Q: The target is YybR, a putative HTH-type transcriptional regulator from Corynebacterium: MASAENHTNGTCPIAASLELLGEKWTLLILRDLYLGHTKFNEIEHSLGCPRNLLSTRLRKLTEAGILTKEEYKEQGSRTRAAYALTPKGHDLAPILEALQNWGIKHVPGTQQNPPVPHPPAKG

The starting nanobody, numbered sequentially along its chain, is: EVQLVESGGGLVQPGRSLTLSCAASGFDFSSSTMGWYRQAPGKQRELVAAILRDITRYADSVKGRFTISRDNAKNSIYLQMNSLRPEDTALYYCAAVELVESVSVYWGQGTQVTVSS

Modelled complex:
């Protein structure tokens, strides 16, 4: 018992979380979902993620209870998939926020827009 | 009842700046995805920018020029629009998006931005 597997995803909550979140594209897929890209083709076009990887990542997130998959049909078209967040999936938003903020502060060349002025409030 | 009230539109010359505001009420603002969309005459409505917490996304055509922000204390989002071009002329809509368990979009009535000489 107690192999390298226990060190990577056993009782350590960070390691266990990385088994779900630590693959390439996964956090970017979640960001797109949070910001309104809920259909496979929307996420693919937004990220440029290879279709087979995107399919695998979305399936893994669904199996983990982070997403639910909804099938729908457009008139005269094939069945398509859309994804919704579960409450478990929505709980990951603060993690993405922290990662973005760290990247803005510490990673040179990340995309940064000027701060938006608040409405003037001079007393 | 969900209400979204945009303000700050107007007529400006190319290269100038505007700030749009959207005041929101009737829902849990701090946990919601909010966004700005625009619709030019004869075109489909398109996303300009979206925000959830501090996570943001922008249309390619506005990256580097427009900035979305939110103020949870005022239940408001803003769009700072710099280096405006005639192509930015459109009716700009505030949107609130519910993403948990289903997707629903609530729209404001829009504020007109016109960029011309």
């Amino acid at each position: 018992m107690a192999s390298a597997e226990n060190h990577t995803n056993g009782t350590c909550p960070i390691a266990a979380s990385l088994e779900l979140l630590g693959e390439k594209w996964t956090l970017l897929i979640l960001r797109d979902l949070y910001l309104g890209h809920t259909k496979f083709n929307e996420i693919e076009h937004s990220l440029g993620c290879p279709r087979n990887l995107l399919s695998t990542r979305l399936r893994k997130l669904t199996e983990a209870g982070i997403l639910t998959k909804e099938e729908y049909k457009e008139q005269g078209s094939r069945t398509r998939a859309a994804y919704a967040l579960t409450p478990k999936g929505h709980d990951l938003a603060p993690i993405l926020e922290a990662l973005q903020n760290w990247g803005i502060k510490h990673v040179p060349g990340t995309q940064q827009n000027p701060p938006v002025p608040h409405p003037p409030a001079k007393g | 009842e969900v209400q979204l009230v945009e303000s700050g539109g107007g007529l400006v010359q190319p290269g100038r700046s505007l700030t749009l505001s959207c005041a929101a009420s009737g829902f849990d603002f701090s946990s919601s995805t909010m966004g700005w969309y625009r619709q030019a005459p004869g075109k489909q409505r398109e996303l300009v920018a979206a925000i959830l917490r501090d996570i943001t996304r922008y249309a390619d055509s506005v990256k580097g020029r427009f900035t979305i922000s939110r103020d949870n204390a005022k239940n408001s989002i803003y769009l700072q629009m710099n280096s405006l071009r005639p192509e930015d002329t459109a009716l700009y809509y505030c949107a609130a998006v519910e993403l948990v368990e289903s997707v629903s979009v609530y729209w404001g009535q829009g504020t007109q931005v016109t960029v011309s000489s």

A: Every structure and outcome here is a computed prediction, with no laboratory measurement behind it.

Q: Binder Arg57 touches target Leu35 and hydrogen-bonds to His37, while binder Glu101 pairs backbones with target Leu85. Do Arg57 to Asn and Glu101 to Gly push predicted affinity up or down?

A: Down, so the start remains the running best. The variant has no reliable placement, but Asn may be too short to replace Arg, and Gly may loosen CDR3.

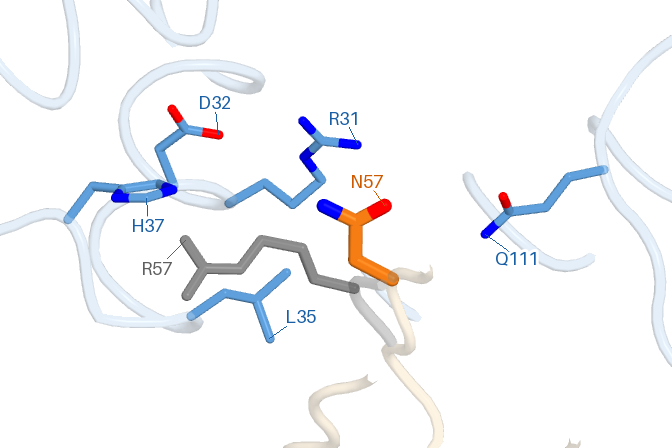
Arg57 to Asn, with the old side chain gray, the new one orange, and target residues including Leu35 and His37 blue. Throughout, dashed lines are the polar contacts of just the one model drawn; the description keeps to bonds found in a majority of the models.

Q: In CDR2, Leu52 rests on target Tyr34, and Arg53 lies against target Ala93 and Pro94, forming a salt bridge with Glu97. With Leu52 to Asp and Arg53 to Asn, would the binder hold more firmly?

A: No, less firmly, by prediction. The new contacts are uncertain, though putting a charge against an aromatic ring could be costly.

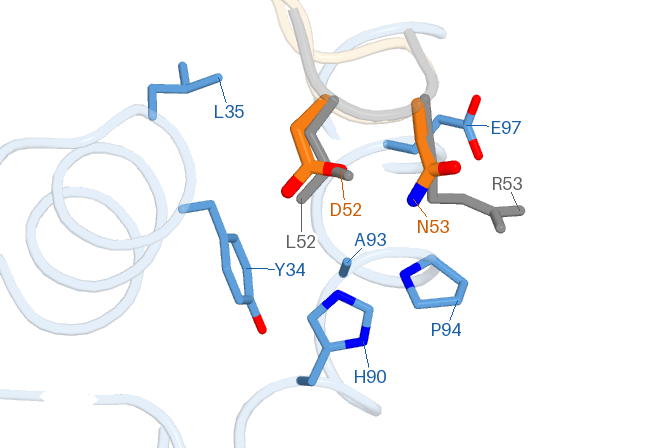
Leu52 to Asp and Arg53 to Asn, overlaid on the earlier pose near target Tyr34 and Glu97.

Q: Binder Asp54 makes backbone hydrogen bonds to target Glu97 and Gln100, and binder Ile55 nestles among target Leu35, Leu96 and Glu97. Estimate whether Asp54 to Tyr with Ile55 to Tyr improves, impairs or maintains binding.

A: It likely impairs predicted binding. No dependable pose emerges; neighboring rings may be too bulky here.

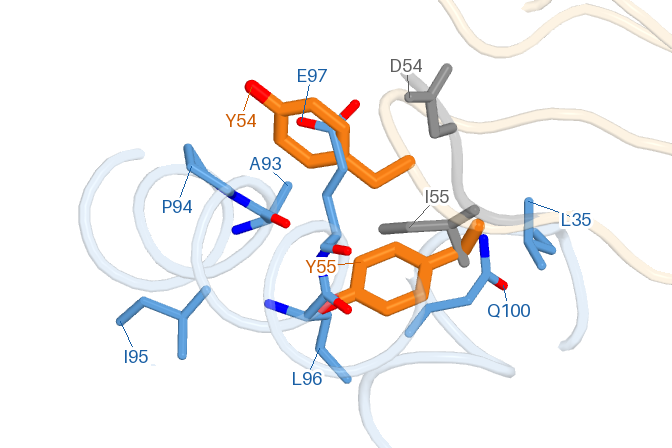
Asp54 to Tyr and Ile55 to Tyr, overlaid on the earlier pose near target Leu96 and Glu97.

Q: Binder Thr33 and Ala50 both touch target Leu35, and Thr33 hydrogen-bonds to the backbone of target Tyr34. Which way do Thr33 to Lys and Ala50 to Phe move affinity?

A: Down, in the prediction. The geometry is unresolved, but both replacements are much larger and might crowd target Leu35.

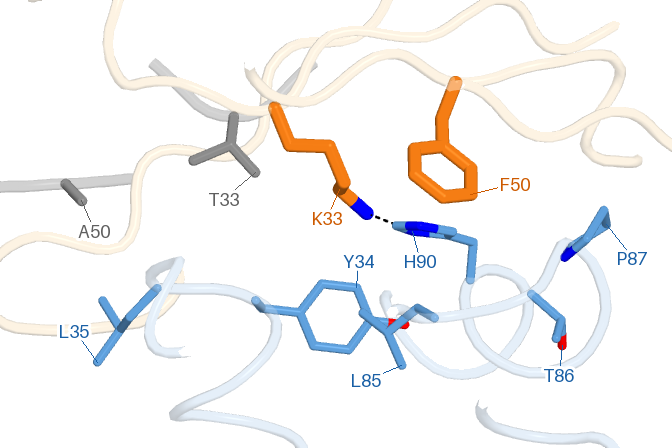
Thr33 to Lys and Ala50 to Phe, beside target Tyr34 and Leu35.

Q: Binder Leu52 meets target Tyr34, and binder Tyr58 hydrogen-bonds to target Asn113. Would Leu52 to Asp with Tyr58 to His give a firmer hold?

A: No, a weaker one is expected, with no clear pose. Asp52 is again a suspect, although it has not been separated from its partner mutations.

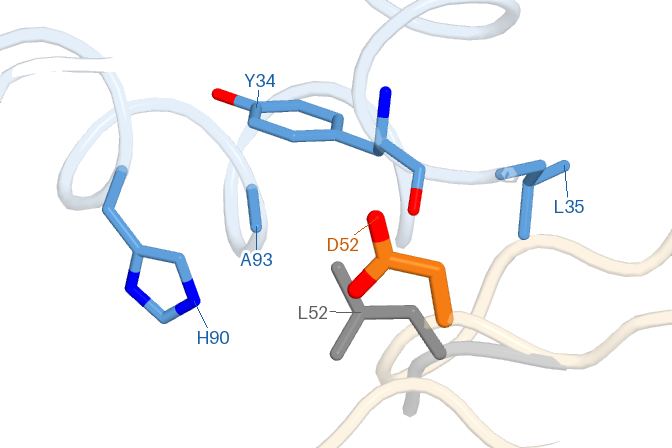
Leu52 to Asp, superimposed on the earlier pose by target Tyr34 and Leu35.

Q: What is your estimate for Arg53 to Ser with Tyr58 to Trp, replacing the binder's partners for target Glu97 and Asn113?

A: Modelled binding is impaired, and the contacts cannot be read reliably. Ser may cover too little of the target helix, or Trp may fit poorly.

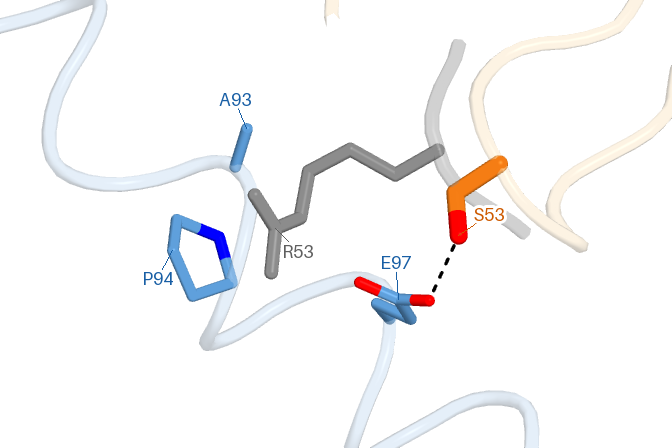
Arg53 to Ser, facing target Ala93, Pro94 and Glu97.

Q: Suppose Arg53 to Ser comes instead with Ser102 to Met, at a CDR3 position that grazes target Ala84. Up or down?

A: Predicted affinity goes down, again without a settled pose. The shared mutation suggests that a small side chain serves position 53 poorly, but Met could contribute too.

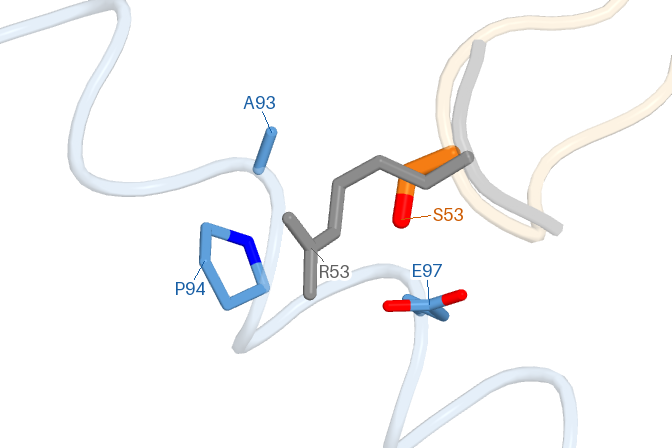
Arg53 to Ser, overlaid on the earlier pose beside target Ala93, Pro94 and Glu97.

Q: Binder Ala50 contacts target Leu35, and binder Leu99 leans on target Tyr34. Would Ala50 to Ile and Leu99 to Asn tighten the hold?

A: No, it is predicted to be about as firm, and the start stays the running best. Ile50 still meets target Leu35, while Asn99 trades the ring contact for hydrogen bonds to the backbones of target Leu33 and Leu85. Binder Thr67 also reaches target Pro117. Gains and losses may roughly cancel.

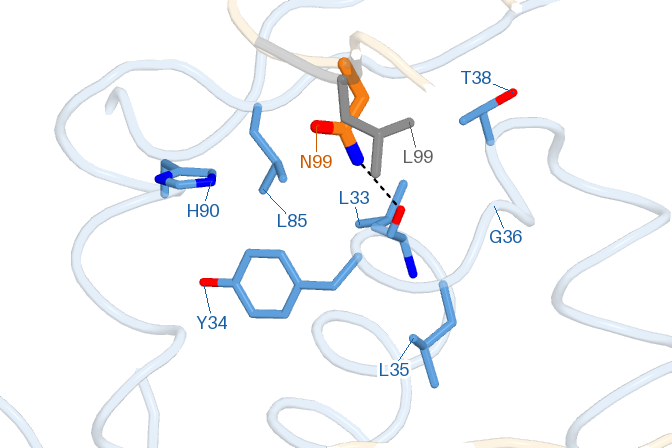
Leu99 to Asn, among target Leu33, Tyr34 and Leu85.

Q: Binder Arg53 and Ile55 both lie against the target helix bearing Glu97. Does Arg53 to His with Ile55 to Gln improve, impair or maintain binding?

A: It is expected to impair it. The placement is uncertain, but a polar amide would plausibly suit target Leu35 and Leu96 less than Ile does.

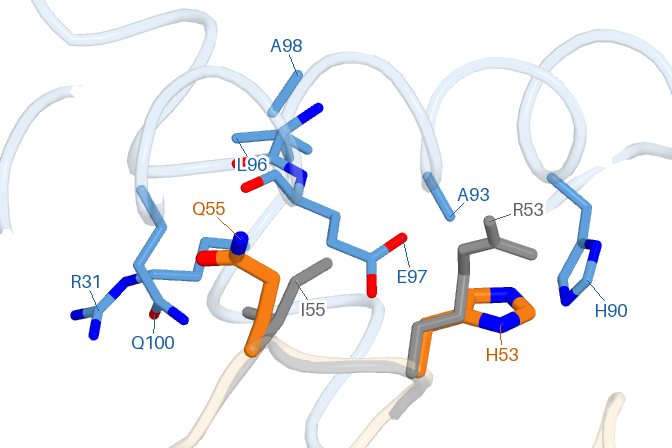
Arg53 to His and Ile55 to Gln, superimposed on the earlier pose near target Ala93, Leu96 and Glu97.

Q: Leu52 to Ile and Glu101 to Asp alter the binder residues touching target Tyr34 and Leu85. Does affinity rise or fall?

A: It falls in the prediction, although both mutations are conservative. Shape may matter as well as chemistry, but there are no trustworthy contacts to explain it.

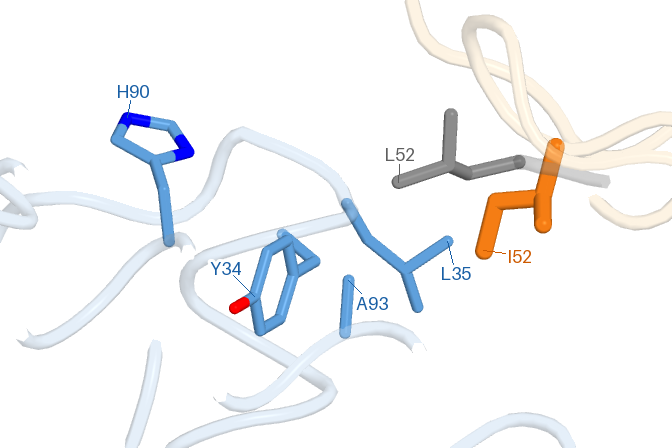
Leu52 to Ile, next to target Tyr34 and Leu35.

Q: Binder Val100 sits against target Pro87 and His90. With Val100 to Leu, plus Leu52 to Trp beside target Tyr34, would the binder grip more firmly?

A: No, the computed grip is weaker. No clear arrangement emerges, perhaps because one or both sites lack room for extra bulk.

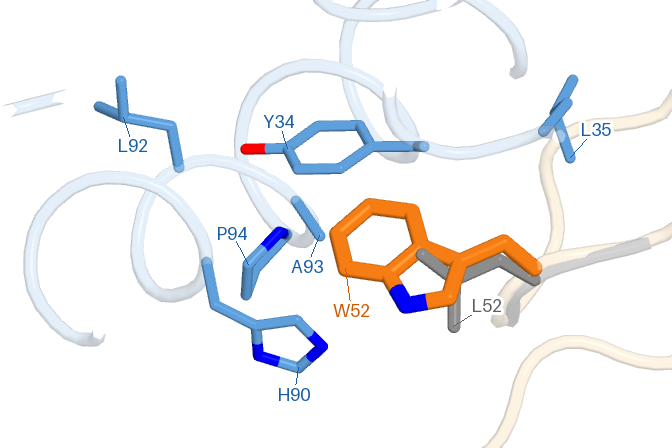
Leu52 to Trp, overlaid on the earlier pose near target Tyr34, His90 and Ala93.

Q: Binder Ile51 only brushes target Leu35, while binder Arg53 pairs with target Glu97. How would you rate Ile51 to Val with Arg53 to Lys?

A: Likely to impair binding, as modelled, with the pose left uncertain. Lys keeps the positive charge, so charge alone seems insufficient here.

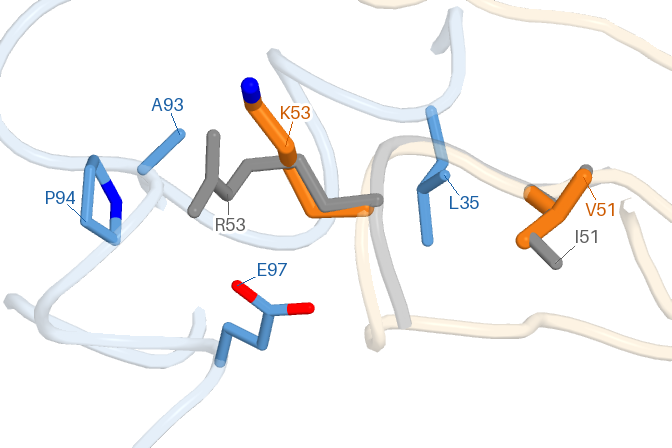
Ile51 to Val and Arg53 to Lys, superimposed on the earlier pose by target Leu35 and Glu97.

Q: Binder Asp54 sits close to target Glu97, and binder Ile55 touches target Leu35, Leu96 and Glu97. Do Asp54 to Ser and Ile55 to Leu push affinity up or down?

A: Up, by a large predicted margin, making this the running best. Ser54 keeps the backbone bonds, adds another to target Gln112, and hydrogen-bonds through its side chain to target Glu97 and Gln100. Leu55 fits against target Leu35, Leu96 and Gln100, and binder Thr56 gains a backbone bond to target Arg31, though some packing elsewhere is lost. Replacing an acid beside another acid with a hydroxyl probably relieves repulsion, but Leu may share the credit.

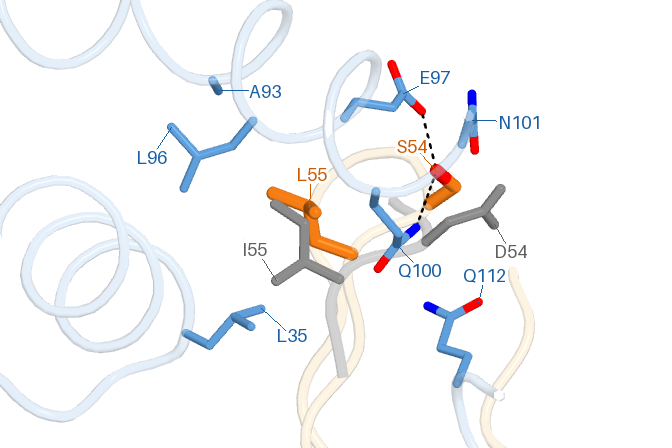
Asp54 to Ser and Ile55 to Leu, with target Leu35, Leu96, Glu97 and Gln100.

Q: With those carried forward, binder Leu55 lies against the target leucines, and binder Glu101 contacts target Leu85 and Pro87. Would Leu55 to Gln and Glu101 to Tyr hold more firmly?

A: No, far less firmly by prediction, and without a credible pose. Gln again puts a polar group at a greasy patch, a plausible cost, though Tyr may also interfere.

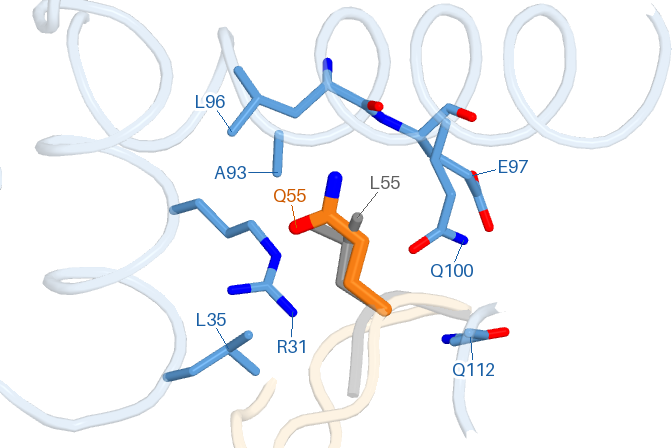
Leu55 to Gln, overlaid on the earlier pose near target Leu35 and Leu96.

Q: Binder Tyr58 now rests on target Asn113, and binder Ser102 skims target Glu70 and Ala84. Estimate the effect of Tyr58 to Lys with Ser102 to Pro.

A: Predicted binding is greatly impaired. Lys58 still touches target Asn113, but Pro102 makes no lasting contact, and its neighbors Glu101 and Val103 lose target Pro87 and Thr38, respectively. Proline's rigid backbone may distort CDR3.

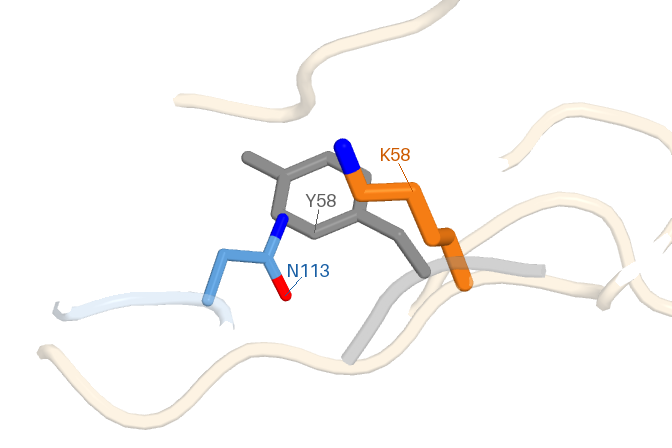
Tyr58 to Lys, beside target Asn113.

Q: In the running best, Arg57 lies near target Arg31, forms a salt bridge with Asp32, hydrogen-bonds to Ser46 and touches Leu35 and His37. Where does affinity go with Arg57 to His, plus Ser102 to Asn at the binder's edge?

A: Far down, as computed. His57 keeps only target Leu35, while Asn102 remains marginal. The binder shifts, and its Ser54 loses bonds to target Gln100 and Gln112. His probably lacks the reach and charge to stand in for Arg.

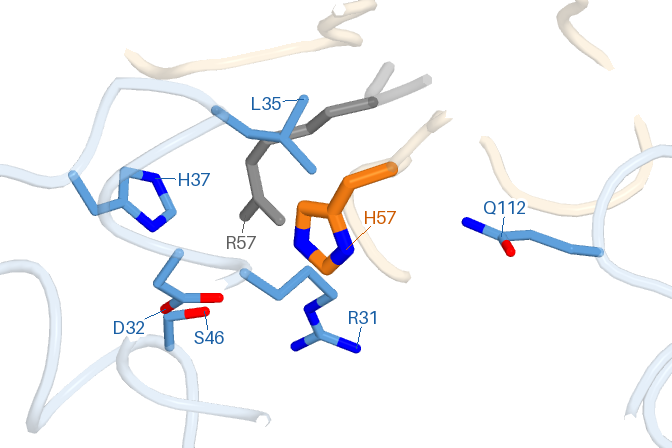
Arg57 to His, among target Asp32, Leu35, His37 and Ser46.

Q: Binder Ser54 bonds to target Glu97, Gln100 and Gln112, and binder Glu101 meets target Leu85 and Pro87. Would Ser54 to Arg with Glu101 to Leu strengthen the hold?

A: No, the expected hold is much weaker. Leu101 preserves the old contacts, but Arg54 retains only the backbone bond to target Gln100 and touches Glu97 without forming a salt bridge. A small hydroxyl seems more useful here than an opposite charge.

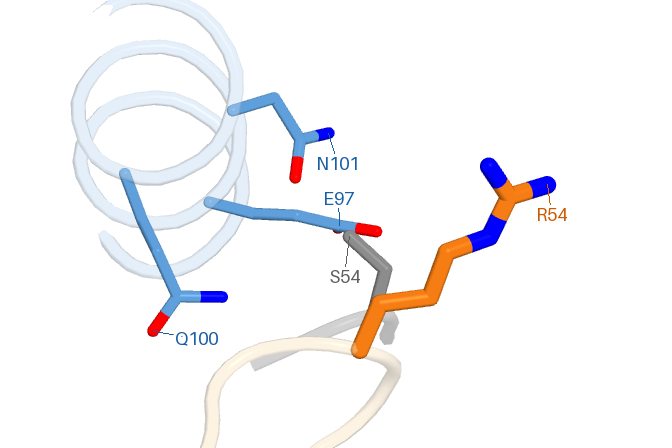
Ser54 to Arg, near target Glu97, Gln100 and Asn101.

Q: Binder Arg53 still contacts target Ala93 and Pro94 and pairs with Glu97, while the binder's Val97 has no consistent contact. Does Arg53 to Tyr with Val97 to Leu improve, impair or maintain binding?

A: It likely improves predicted binding, and becomes the running best. Tyr53 rests on target Ala93, Leu97 grazes target Gly36, and binder Val103 gains target Ala82. The salt bridge goes, as does the side-chain bond from binder Ser54 to target Gln100. These contacts do not readily explain the gain; the ring may cover the helix well, or Leu may settle CDR3.

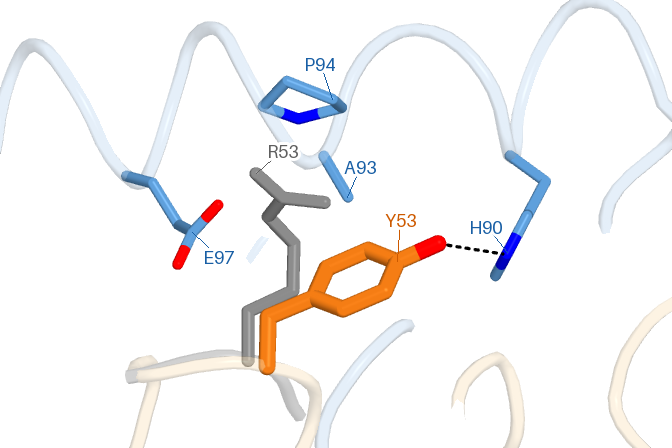
Arg53 to Tyr, facing target His90, Ala93, Pro94 and Glu97.

Q: From there, with binder Tyr53 on target Ala93 and binder Val100 on target Pro87 and His90, do Tyr53 to Ile and Val100 to Tyr raise or lower affinity?

A: They lower it sharply in the prediction. Ile53 touches target Ala93 and Glu97, and binder Val103 gains a backbone bond to target Glu70, but Tyr100 keeps only target Pro87. A ring may be too large at 100, or missed at 53.

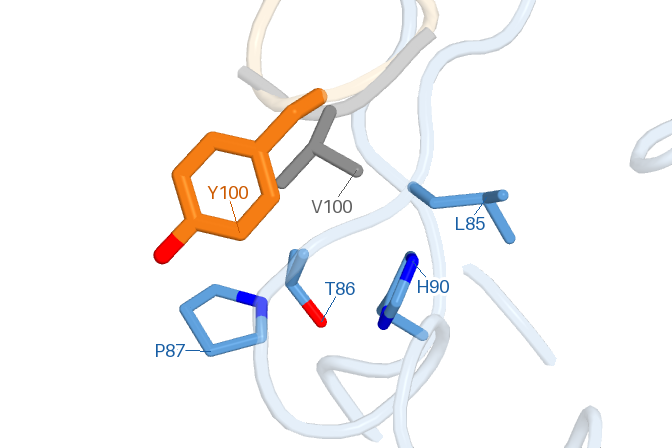
Val100 to Tyr, beside target Pro87 and His90.

Q: Which design ranks best overall?

A: The one carrying Arg53 to Tyr, Asp54 to Ser, Ile55 to Leu and Val97 to Leu. Its interface is confidently modelled, and its predicted binding is far better than the start's: EVQLVESGGGLVQPGRSLTLSCAASGFDFSSSTMGWYRQAPGKQRELVAAILYSLTRYADSVKGRFTISRDNAKNSIYLQMNSLRPEDTALYYCAALELVESVSVYWGQGTQVTVSS

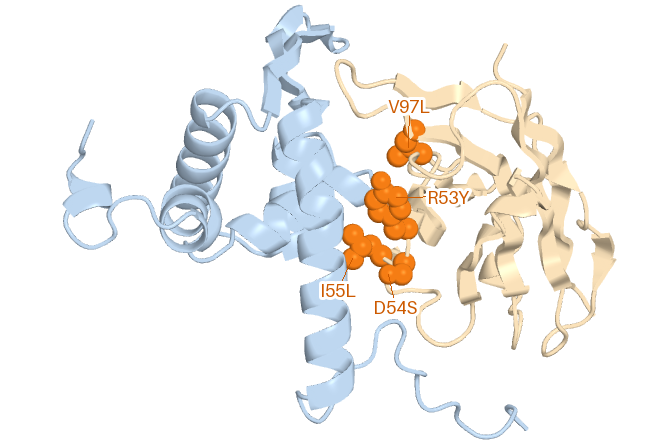
The final complex, with the target pale blue, the binder pale orange and the side chains that differ from the start as orange spheres.

Q: What does this target want from a binder?

A: Since mutations came in pairs, individual preferences are inferences. The predictions favor an interface centered on the binder's CDR2: Leu52 against target Tyr34, Tyr53 over target Ala93, a small, neutral hydrogen-bonding residue at 54 beside target Glu97, and aliphatic Leu55 against target Leu35 and Leu96. They also favor a long, positive Arg57 reaching target Asp32 and Ser46. In CDR3, they favor compact Val100 against target Pro87 and His90, with backbone pairing to target Leu85.

The binder tolerates Ile50 and Asn99 together. The predictions argue against replacing Leu52, against charge or bulk at 54, against polar side chains at 55, against shortening Arg57, and against proline at 102.